The binding site on this target poses a mixed chemical problem. Exposed methionines, valines and leucines offer a greasy surface that rewards close packing, but two histidines and several acidic residues interrupt it, and each of those needs a polar partner or at least must not be left facing the wrong group. The target is the glucose transporter subunit IIA of the phosphotransferase system (PTS) from a Clostridium species, a family of proteins that relays phosphate during sugar uptake. The binder is a nanobody. Structures and affinity effects alike are computed here, and none has been tested by experiment.

Target: MFNIFKKKKDLKAICNGKCIPLESVNDDVFSSKMMGDGIAIIPTSTTVVSPAKGKVTMIMEASKHALSILSEDGLELLIHIGLDSVKLNGEGFKLLIKVDEEVNVNTPLIEFDAKLLKENNIDSTIMLIITNDVEIKKACIDEDVIAGESVIVQY

Starting nanobody: QVQLVESGGGLVQPGGSLRLSCAASGIIDVGSYMGWYRQAPGKQRELVARSRFIGKTDYADSVKGRFTISRDNDKSTVYLQMNSLKPEDTAVYYCNILRYDYSRGEWVDSWGQGTQVTVSS

Folding the sequences together gives this model.
Amino acid sequence: MFNIFKKKKDLKAICNGKCIPLESVNDDVFSSKMMGDGIAIIPTSTTVVSPAKGKVTMIMEASKHALSILSEDGLELLIHIGLDSVKLNGEGFKLLIKVDEEVNVNTPLIEFDAKLLKENNIDSTIMLIITNDVEIKKACIDEDVIAGESVIVQY
Amino acid sequence: QVQLVESGGGLVQPGGSLRLSCAASGIIDVGSYMGWYRQAPGKQRELVARSRFIGKTDYADSVKGRFTISRDNDKSTVYLQMNSLKPEDTAVYYCNILRYDYSRGEWVDSWGQGTQVTVSS
Repeated sequence: MFNIFKKKKDLKAICNGKCIPLESVNDDVFSSKMMGDGIAIIPTSTTVVSPAKGKVTMIMEASKHALSILSEDGLELLIHIGLDSVKLNGEGFKLLIKVDEEVNVNTPLIEFDAKLLKENNIDSTIMLIITNDVEIKKACIDEDVIAGESVIVQY
Repeated sequence: QVQLVESGGGLVQPGGSLRLSCAASGIIDVGSYMGWYRQAPGKQRELVARSRFIGKTDYADSVKGRFTISRDNDKSTVYLQMNSLKPEDTAVYYCNILRYDYSRGEWVDSWGQGTQVTVSS
């Protein structure tokens, strides 16, 4: 039966890097969980990919640093690249996807220029936030992860 | 420093409608609050409506069901649709943005100059 192949309720890594607790992010907007619970990744790669199958519902079109996905399981996901990166006004970011486009795990979303961020003193930490009321049962903490392969959140 | 430009105020009869707009001078990140306050003569400024960028919207009890706040992130603009206006809604309406200033490590308010709404009896 096709239902036998339903995946476990998990989210895959959105980039290569090291998972850290959201509480550890040096930005009270995220660390206070005012936008929801989630996880952060200190990136070692520059292509941000989808953590789940779903549809892109919002993109910050001018600044290109953040977008939202509605997953097939009904999670409202926010992906935000960098701390205070909105001030770059889109410089250093390239959108690879459009609003309303369907995505799968590992579908490329945004490419960012790590050197440019560093030159502008922008922390490149990437946040994955669940913005609706879904409980995280387990999150990856202090582990190295591989984009599209490693499980970073179980719900 | 963010500059705010309000529009849409005016004179309207009881039961009428107005739509206020507030445009910000720069891109406002998803973590910011955008909202509307009002101040009637002889009264303190009070919250009317505040959009939490994602999720819950706050309304003053006196405007629930009549006013609707909405936000257009691409245009850095917040709107207040005011329906079923009453004389007690007469006030100067102020746009507000509350954003985290990373360099200062604190939340910072920005205010518009205000727009007059008058509901004549």

Residues are numbered sequentially along each chain, not by an antibody scheme. In the starting model, CDR1 of the binder covered the greasy centre: I27 lay against target A62, S63, V86 and N89, V30 against M35, M60 and L78, and Y33 against M34. Binder D29 hydrogen-bonded to target H65 and H80. In CDR2, I54 met L78 and T131. CDR3 reached the acidic side, with Y100 on D28 and V29, Y102 on D27 and D84, and W107 on V29 and M34. This design was the first reference.

The first candidate carried D29H/V30P, two neighbouring swaps in CDR1. It was expected to reduce affinity greatly, so the reference stayed. The old D29 bonded to target H65 and H80, and V30 filled a greasy spot beside M35, M60 and L78. The model of the variant did not settle on a binding pose, so there were no new contacts to compare. Losing the acid that faced two histidines may have contributed, but the pair cannot be separated.

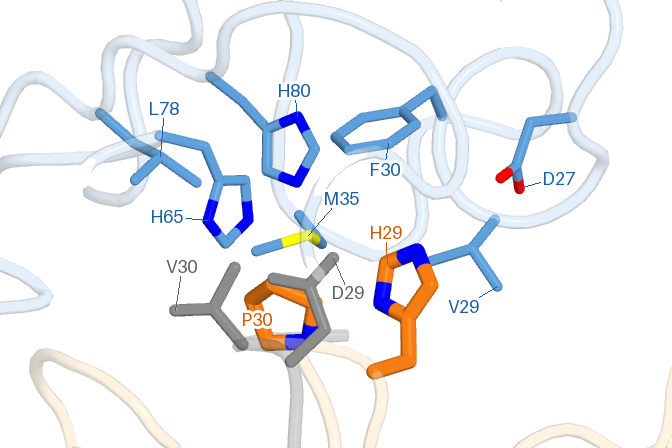
Swaps V30P and D29H near target M35, H65, L78 and H80, with the old side chain in gray, the new one in orange and target residues in blue. In every panel, a dashed line is a polar contact in that particular model; the text follows the consensus of the predictions, so the two can differ.

Next came G105R/W107F, both in CDR3. This candidate was expected to enhance affinity and became the reference. G105 had made no lasting contact, whereas R105 hydrogen-bonded to target N26. F107 kept the contacts of the tryptophan it replaced, on V29 and M34. Elsewhere, binder Y100 gained a hydrogen bond to D28, and D74 gained one to the backbone of E61. The likeliest reason is the added polar reach of arginine, though the swaps were not tested apart.

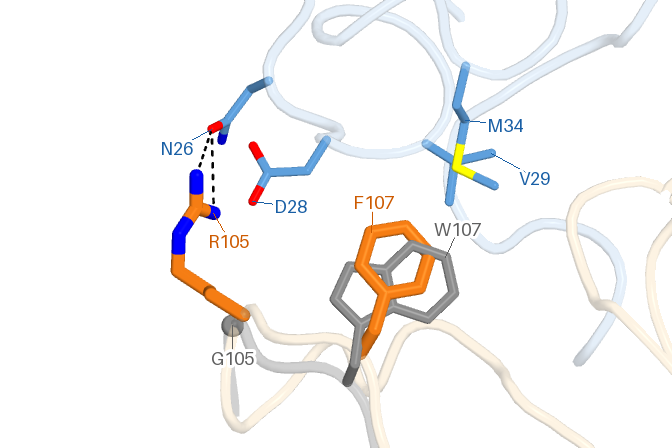
Swaps W107F and G105R beside target N26, D28, V29 and M34.

Y33S/Y102R paired a CDR1 swap with one in CDR3. Affinity was expected to improve again, and the candidate was carried forward. S33 gave up the tyrosine's packing on target M34 and made no steady contact of its own. Y102 had touched D27 and D84 and hydrogen-bonded to D27; R102 kept the packing, added L83, formed a salt bridge with D84 and hydrogen-bonded to the backbone of N26. A basic side chain between acids is a plausible source of the gain. A contact between I54 and target M58 was lost.

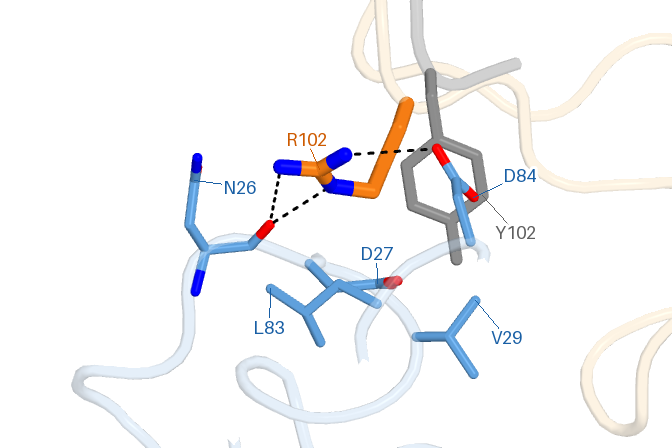
Swap Y102R among target N26, D27, L83 and D84.

In CDR3, Y100V/R102Y followed. The expected effect was a large reduction in affinity, and the reference was kept. Y100 had packed on D27, D28 and V29 while hydrogen-bonding to both the side chain and the backbone of D28, and R102 had held its salt bridge with D84. No reliable pose emerged for the variant. Valine cannot replace the tyrosine's hydroxyl, which may be part of the reason, but the second swap also removed a charge.

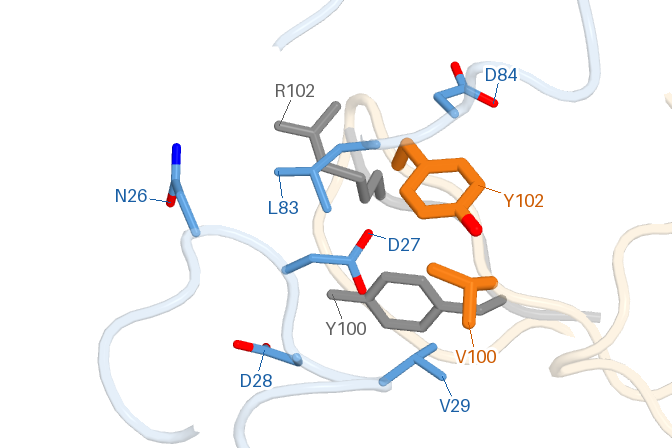
Swaps R102Y and Y100V facing target D27, D28, V29 and D84.

The candidate V30I/F107W joined CDR1 and CDR3. It was expected to reduce affinity greatly and was set aside. I30 kept V30's contacts with M35 and L78 and added H80, while W107 held M34 but lost V29. The larger change was at binder I27, which lost A62, S63 and N89, although Y100 gained M34. Two bulkier side chains may have shifted the loop, an inference that does not say which one mattered.

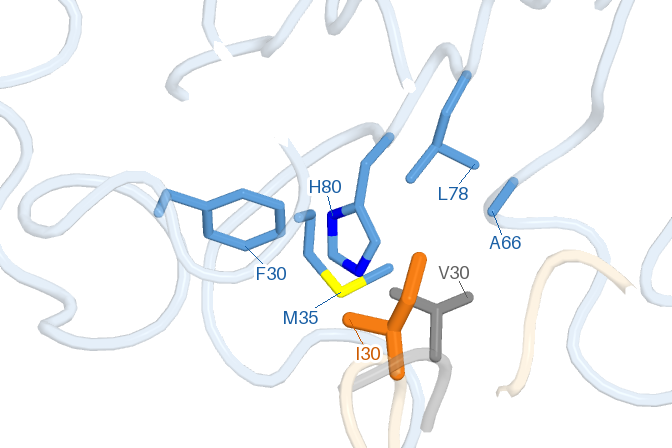
Swap V30I near target M35, L78 and H80.

D29E/R105F changed one residue in CDR1 and one in CDR3. Affinity was expected to fall sharply, leaving the reference as it was. D29 had hydrogen-bonded to H65 and H80 and packed on H80 and V86; R105 made only marginal contact with N26 and D28 in this model. The variant gave no dependable pose. Glutamate keeps the negative charge but is longer, so a tight fit at position 29 may matter as well as charge. The loss of R105 could also have contributed.

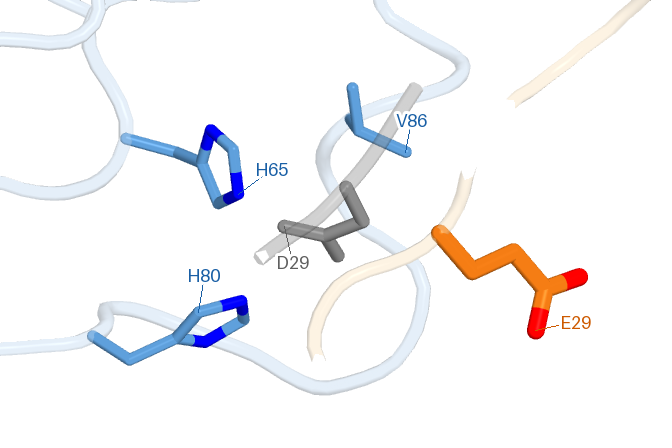
Swap D29E beside target H65, H80 and V86.

With F53N/R102Q, one swap fell in CDR2 and the other in CDR3. This too was expected to cost a great deal of affinity, and it was dropped. F53 had packed on target M58, and R102 had paired with D84 while resting on D27 and L83. Where the new side chains would sit could not be predicted with confidence. Asparagine is a polar replacement for a ring on methionine, and glutamine lacks arginine's charge; either could have hurt.

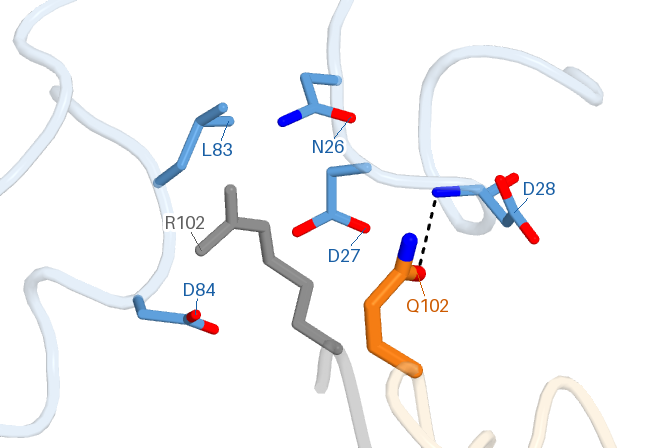
Swap R102Q near target N26, D27, L83 and D84.

V30I/R102Y was expected to reduce affinity, by a plain rather than a large margin, and the reference held. This time a pose was available. I30 packed on M60, L78 and H80, in place of V30's M35 and L78. Y102 returned to a hydrogen bond with D27 and packing on D27 and D84, giving up the salt bridge, the bond to the backbone of N26 and the contact with L83. Those losses at position 102 are the plainest explanation, though isoleucine may have added to them.

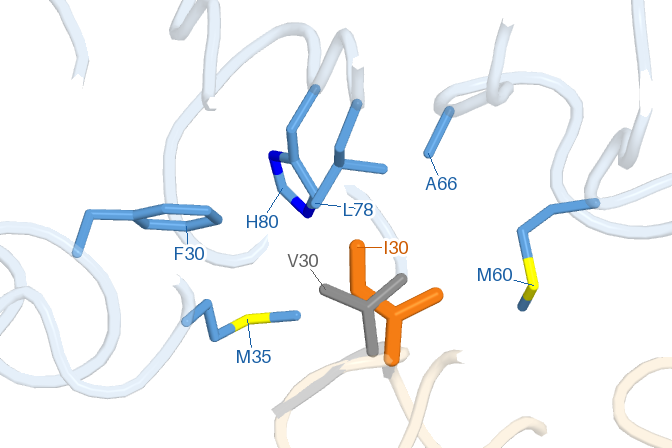
Swap V30I around target M35, M60, L78 and H80.

D29L/Y100F brought together CDR1 and CDR3, and was expected to reduce affinity greatly. It was not adopted. Before the change, D29 was bonded to the two histidines and Y100 to D28. The variant's placement was too uncertain to read. Both swaps remove a hydrogen-bonding group: leucine has none to offer H65 and H80, and phenylalanine is tyrosine without the hydroxyl. The loss of polar partners fits the result without dividing the blame.

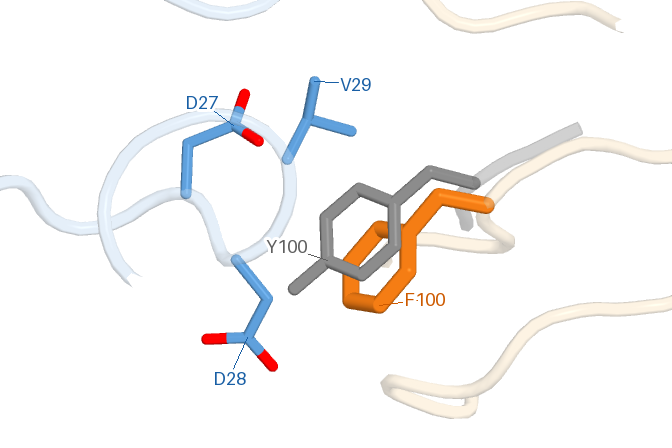
Swap Y100F, laid onto the earlier design's pose, beside target D27, D28 and V29.

D29N/Y100F kept the same CDR3 swap and put asparagine in CDR1. A large loss of affinity was expected, and the reference remained in place. The old contacts were those just described, and again the model offered no trustworthy pose. Asparagine is close to aspartate in size but uncharged, so the result hints that the charge facing H65 and H80 mattered. With Y100F present as well, it is only a hint.

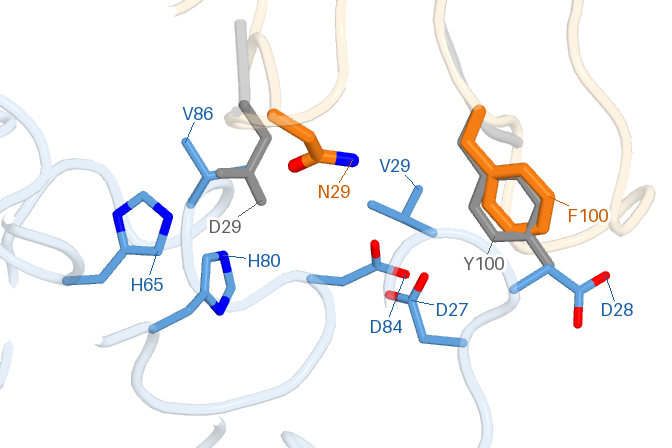
Swaps Y100F and D29N, laid onto the earlier design's pose, near target D28, V29, H65 and H80.

R102L/F107W made two changes in CDR3. It was expected to leave affinity about the same, and the reference was retained. L102 lost the salt bridge with D84 and the hydrogen bond to the backbone of N26, yet still packed on D27, L83 and D84. W107 covered V29 and M34 just as F107 had. Packing that survived at both positions probably accounts for the level result, and it suggests that the arginine's charge was not indispensable.

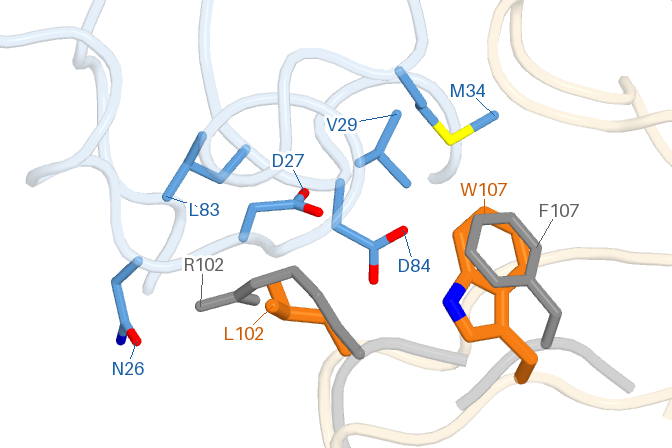
Swaps R102L and F107W near target D27, V29, M34, L83 and D84.

V30A/F107Y altered CDR1 and CDR3 and was expected to reduce affinity greatly, so it went no further. A30 kept M35 and touched target F30 but lost L78, and Y107 kept M34 but lost V29. Binder I27 again lost A62, S63 and N89. New contacts from I54 to L78 and from R102 to V29 did not make up for this. The smaller alanine probably left the greasy centre underfilled, with an unknown share due to Y107.

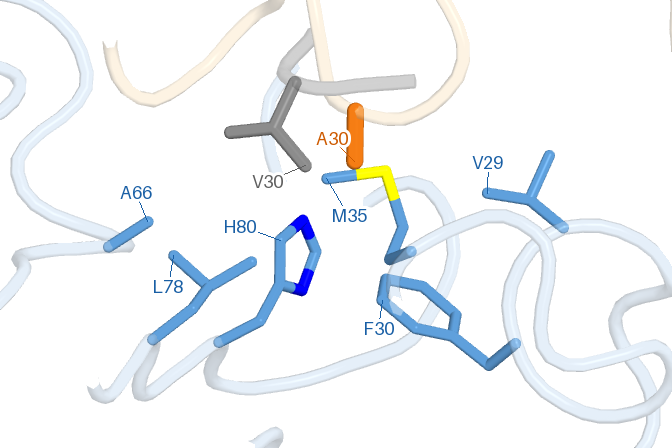
Swap V30A near target F30, M35 and L78.

I54P/R102L combined a CDR2 swap with one in CDR3. It was expected to enhance affinity and became the new reference. P54 lost I54's packing on M35 and T131 and made no steady contact. L102 gave up arginine's polar bonds but kept D27, L83 and D84, and binder D74 now sat close to the like-charged E61. These contacts do not explain the gain. Proline may have stiffened the loop, but that is a guess, and neither swap was tried alone.

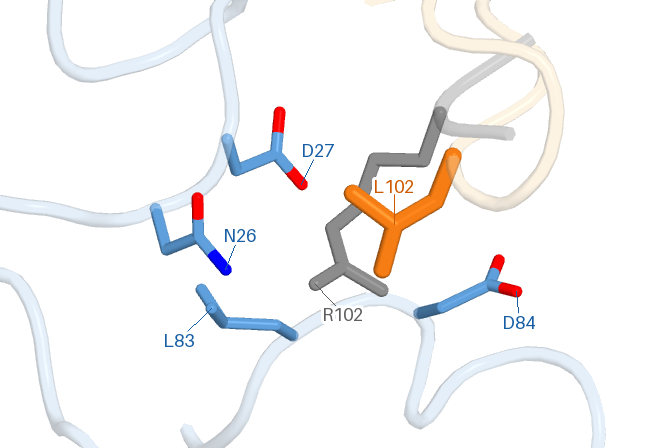
Swap R102L beside target N26, D27, L83 and D84.

V30I/R105G, in CDR1 and CDR3, was expected to reduce affinity plainly, and the reference stayed. I30 packed on M58 and M60, whereas V30 had packed on M60 and L78. G105 lost the hydrogen bond to N26, and Y100 lost its bond to D28. The close approach of D74 and E61 also disappeared, which should have helped if anything. Fewer polar bonds in CDR3 offer a reasonable explanation, with the isoleucine a possible contributor.

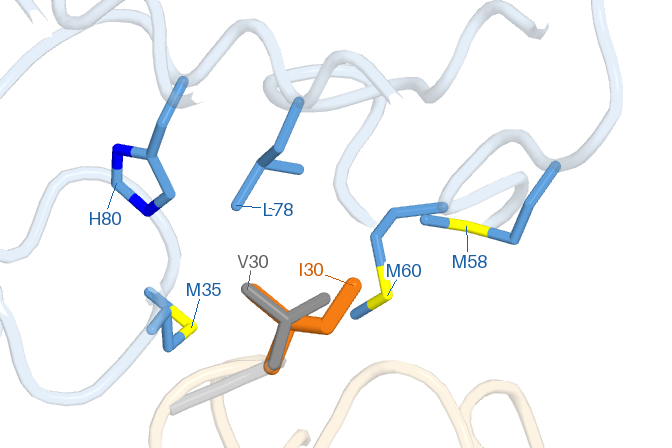
Swap V30I near target M35, M58, M60 and L78.

D29H/V30W put two larger side chains into CDR1. It was expected to reduce affinity greatly and was discarded. D29 had bonded to H65 and H80, and V30 had packed on M60 and L78. The variant's pose could not be trusted. Tryptophan is far bulkier than valine, so crowding is plausible, as is the loss of the acid opposite the histidines.

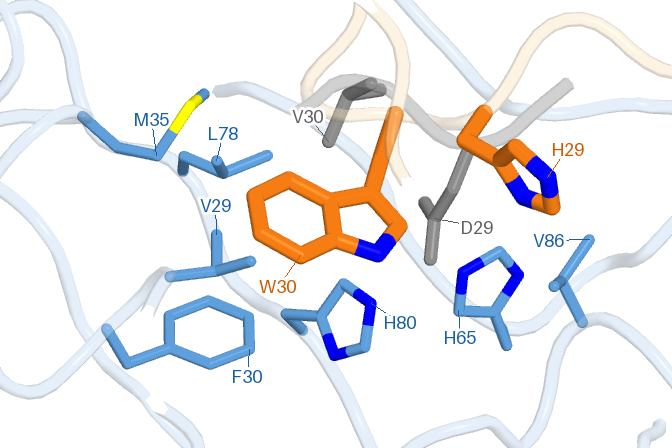
Swaps V30W and D29H near target M35, H65, L78 and H80.

D29S/V30I also worked within CDR1, and it too was expected to bring a large drop in affinity. The reference was unchanged. Serine is short and uncharged, a poor stand-in for an acid that bonded to two histidines. No firm pose was found. V30I had appeared in two candidates with plain losses and readable poses, so the larger drop here may owe more to D29S, though the other swaps differed too.

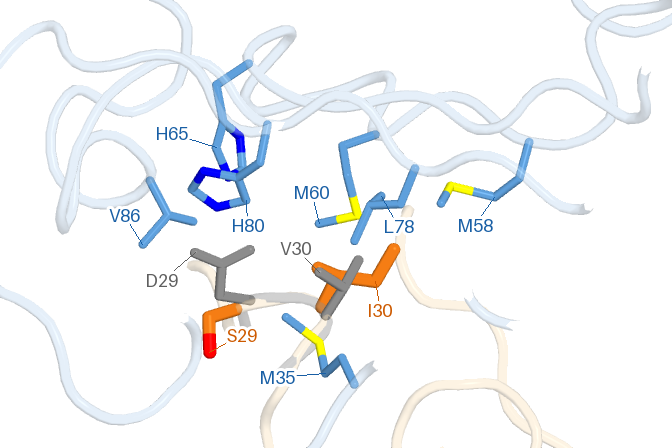
Swaps V30I and D29S, laid onto the earlier design's pose, near target M60, H65, L78 and H80.

F53E/L102Y paired CDR2 with CDR3. Affinity was expected to fall greatly, and the candidate was rejected. F53 had packed on M35 and L78, and L102 on D27, L83 and D84. The model did not place the variant convincingly. Glutamate would bring a charge to a greasy spot, a likely handicap, while the tyrosine's share remains unknown.

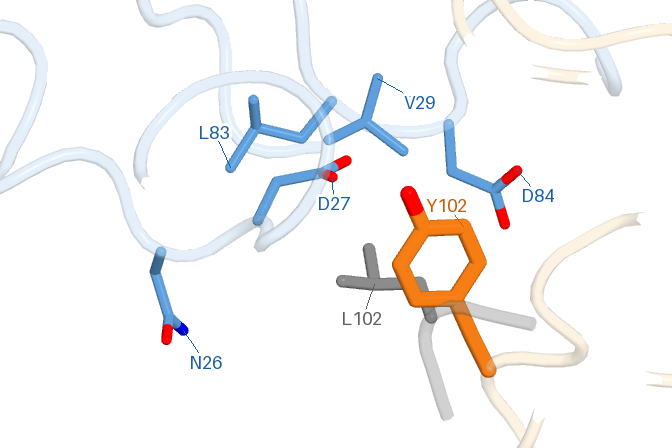
Swap L102Y, laid onto the earlier design's pose, near target D27, L83 and D84.

The best design overall was therefore the I54P/R102L candidate, which carried Y33S, I54P, Y102L, G105R and W107F relative to the start. It was expected to enhance affinity greatly over the starting nanobody, and its predicted interface was confident.

Final nanobody: QVQLVESGGGLVQPGGSLRLSCAASGIIDVGSSMGWYRQAPGKQRELVARSRFPGKTDYADSVKGRFTISRDNDKSTVYLQMNSLKPEDTAVYYCNILRYDLSRREFVDSWGQGTQVTVSS

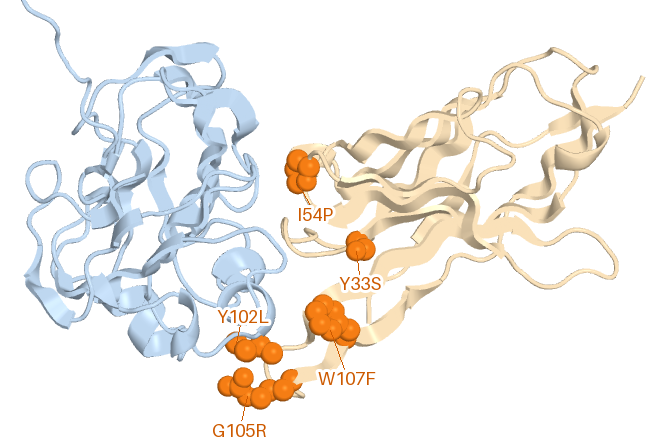
The whole final complex, with the target in pale blue, the binder in pale orange and the side chains that differ from the start as orange spheres.

The predictions favor a binder that fills the greasy centre compactly and meets the polar groups around it precisely. At position 29 they favor aspartate facing H65 and H80: histidine, glutamate, leucine, asparagine and serine all appeared in strongly losing candidates, though always beside another swap. Position 30 seems to want valine, since proline, isoleucine, alanine and tryptophan never came out ahead, again only in pairs. A large hydrophobic ring suits position 53, over M35 and L78, and polar or acidic replacements there are best avoided.

In CDR3, tyrosine at 100 offers both a ring for V29 and a hydroxyl for D28. Position 102 favors a side chain that packs on D27, L83 and D84; arginine and leucine both did so, while tyrosine missed L83 wherever its contacts could be read. Arginine at 105 is favored for its bond to N26. At 107, phenylalanine served well and tryptophan was tolerated in one pairing, while tyrosine appeared only in a losing one. Contacts from positions 33 and 54 look dispensable, since serine and proline there came in with gains. I27 and D74 also touch the target but were never varied, so keeping them is the cautious choice.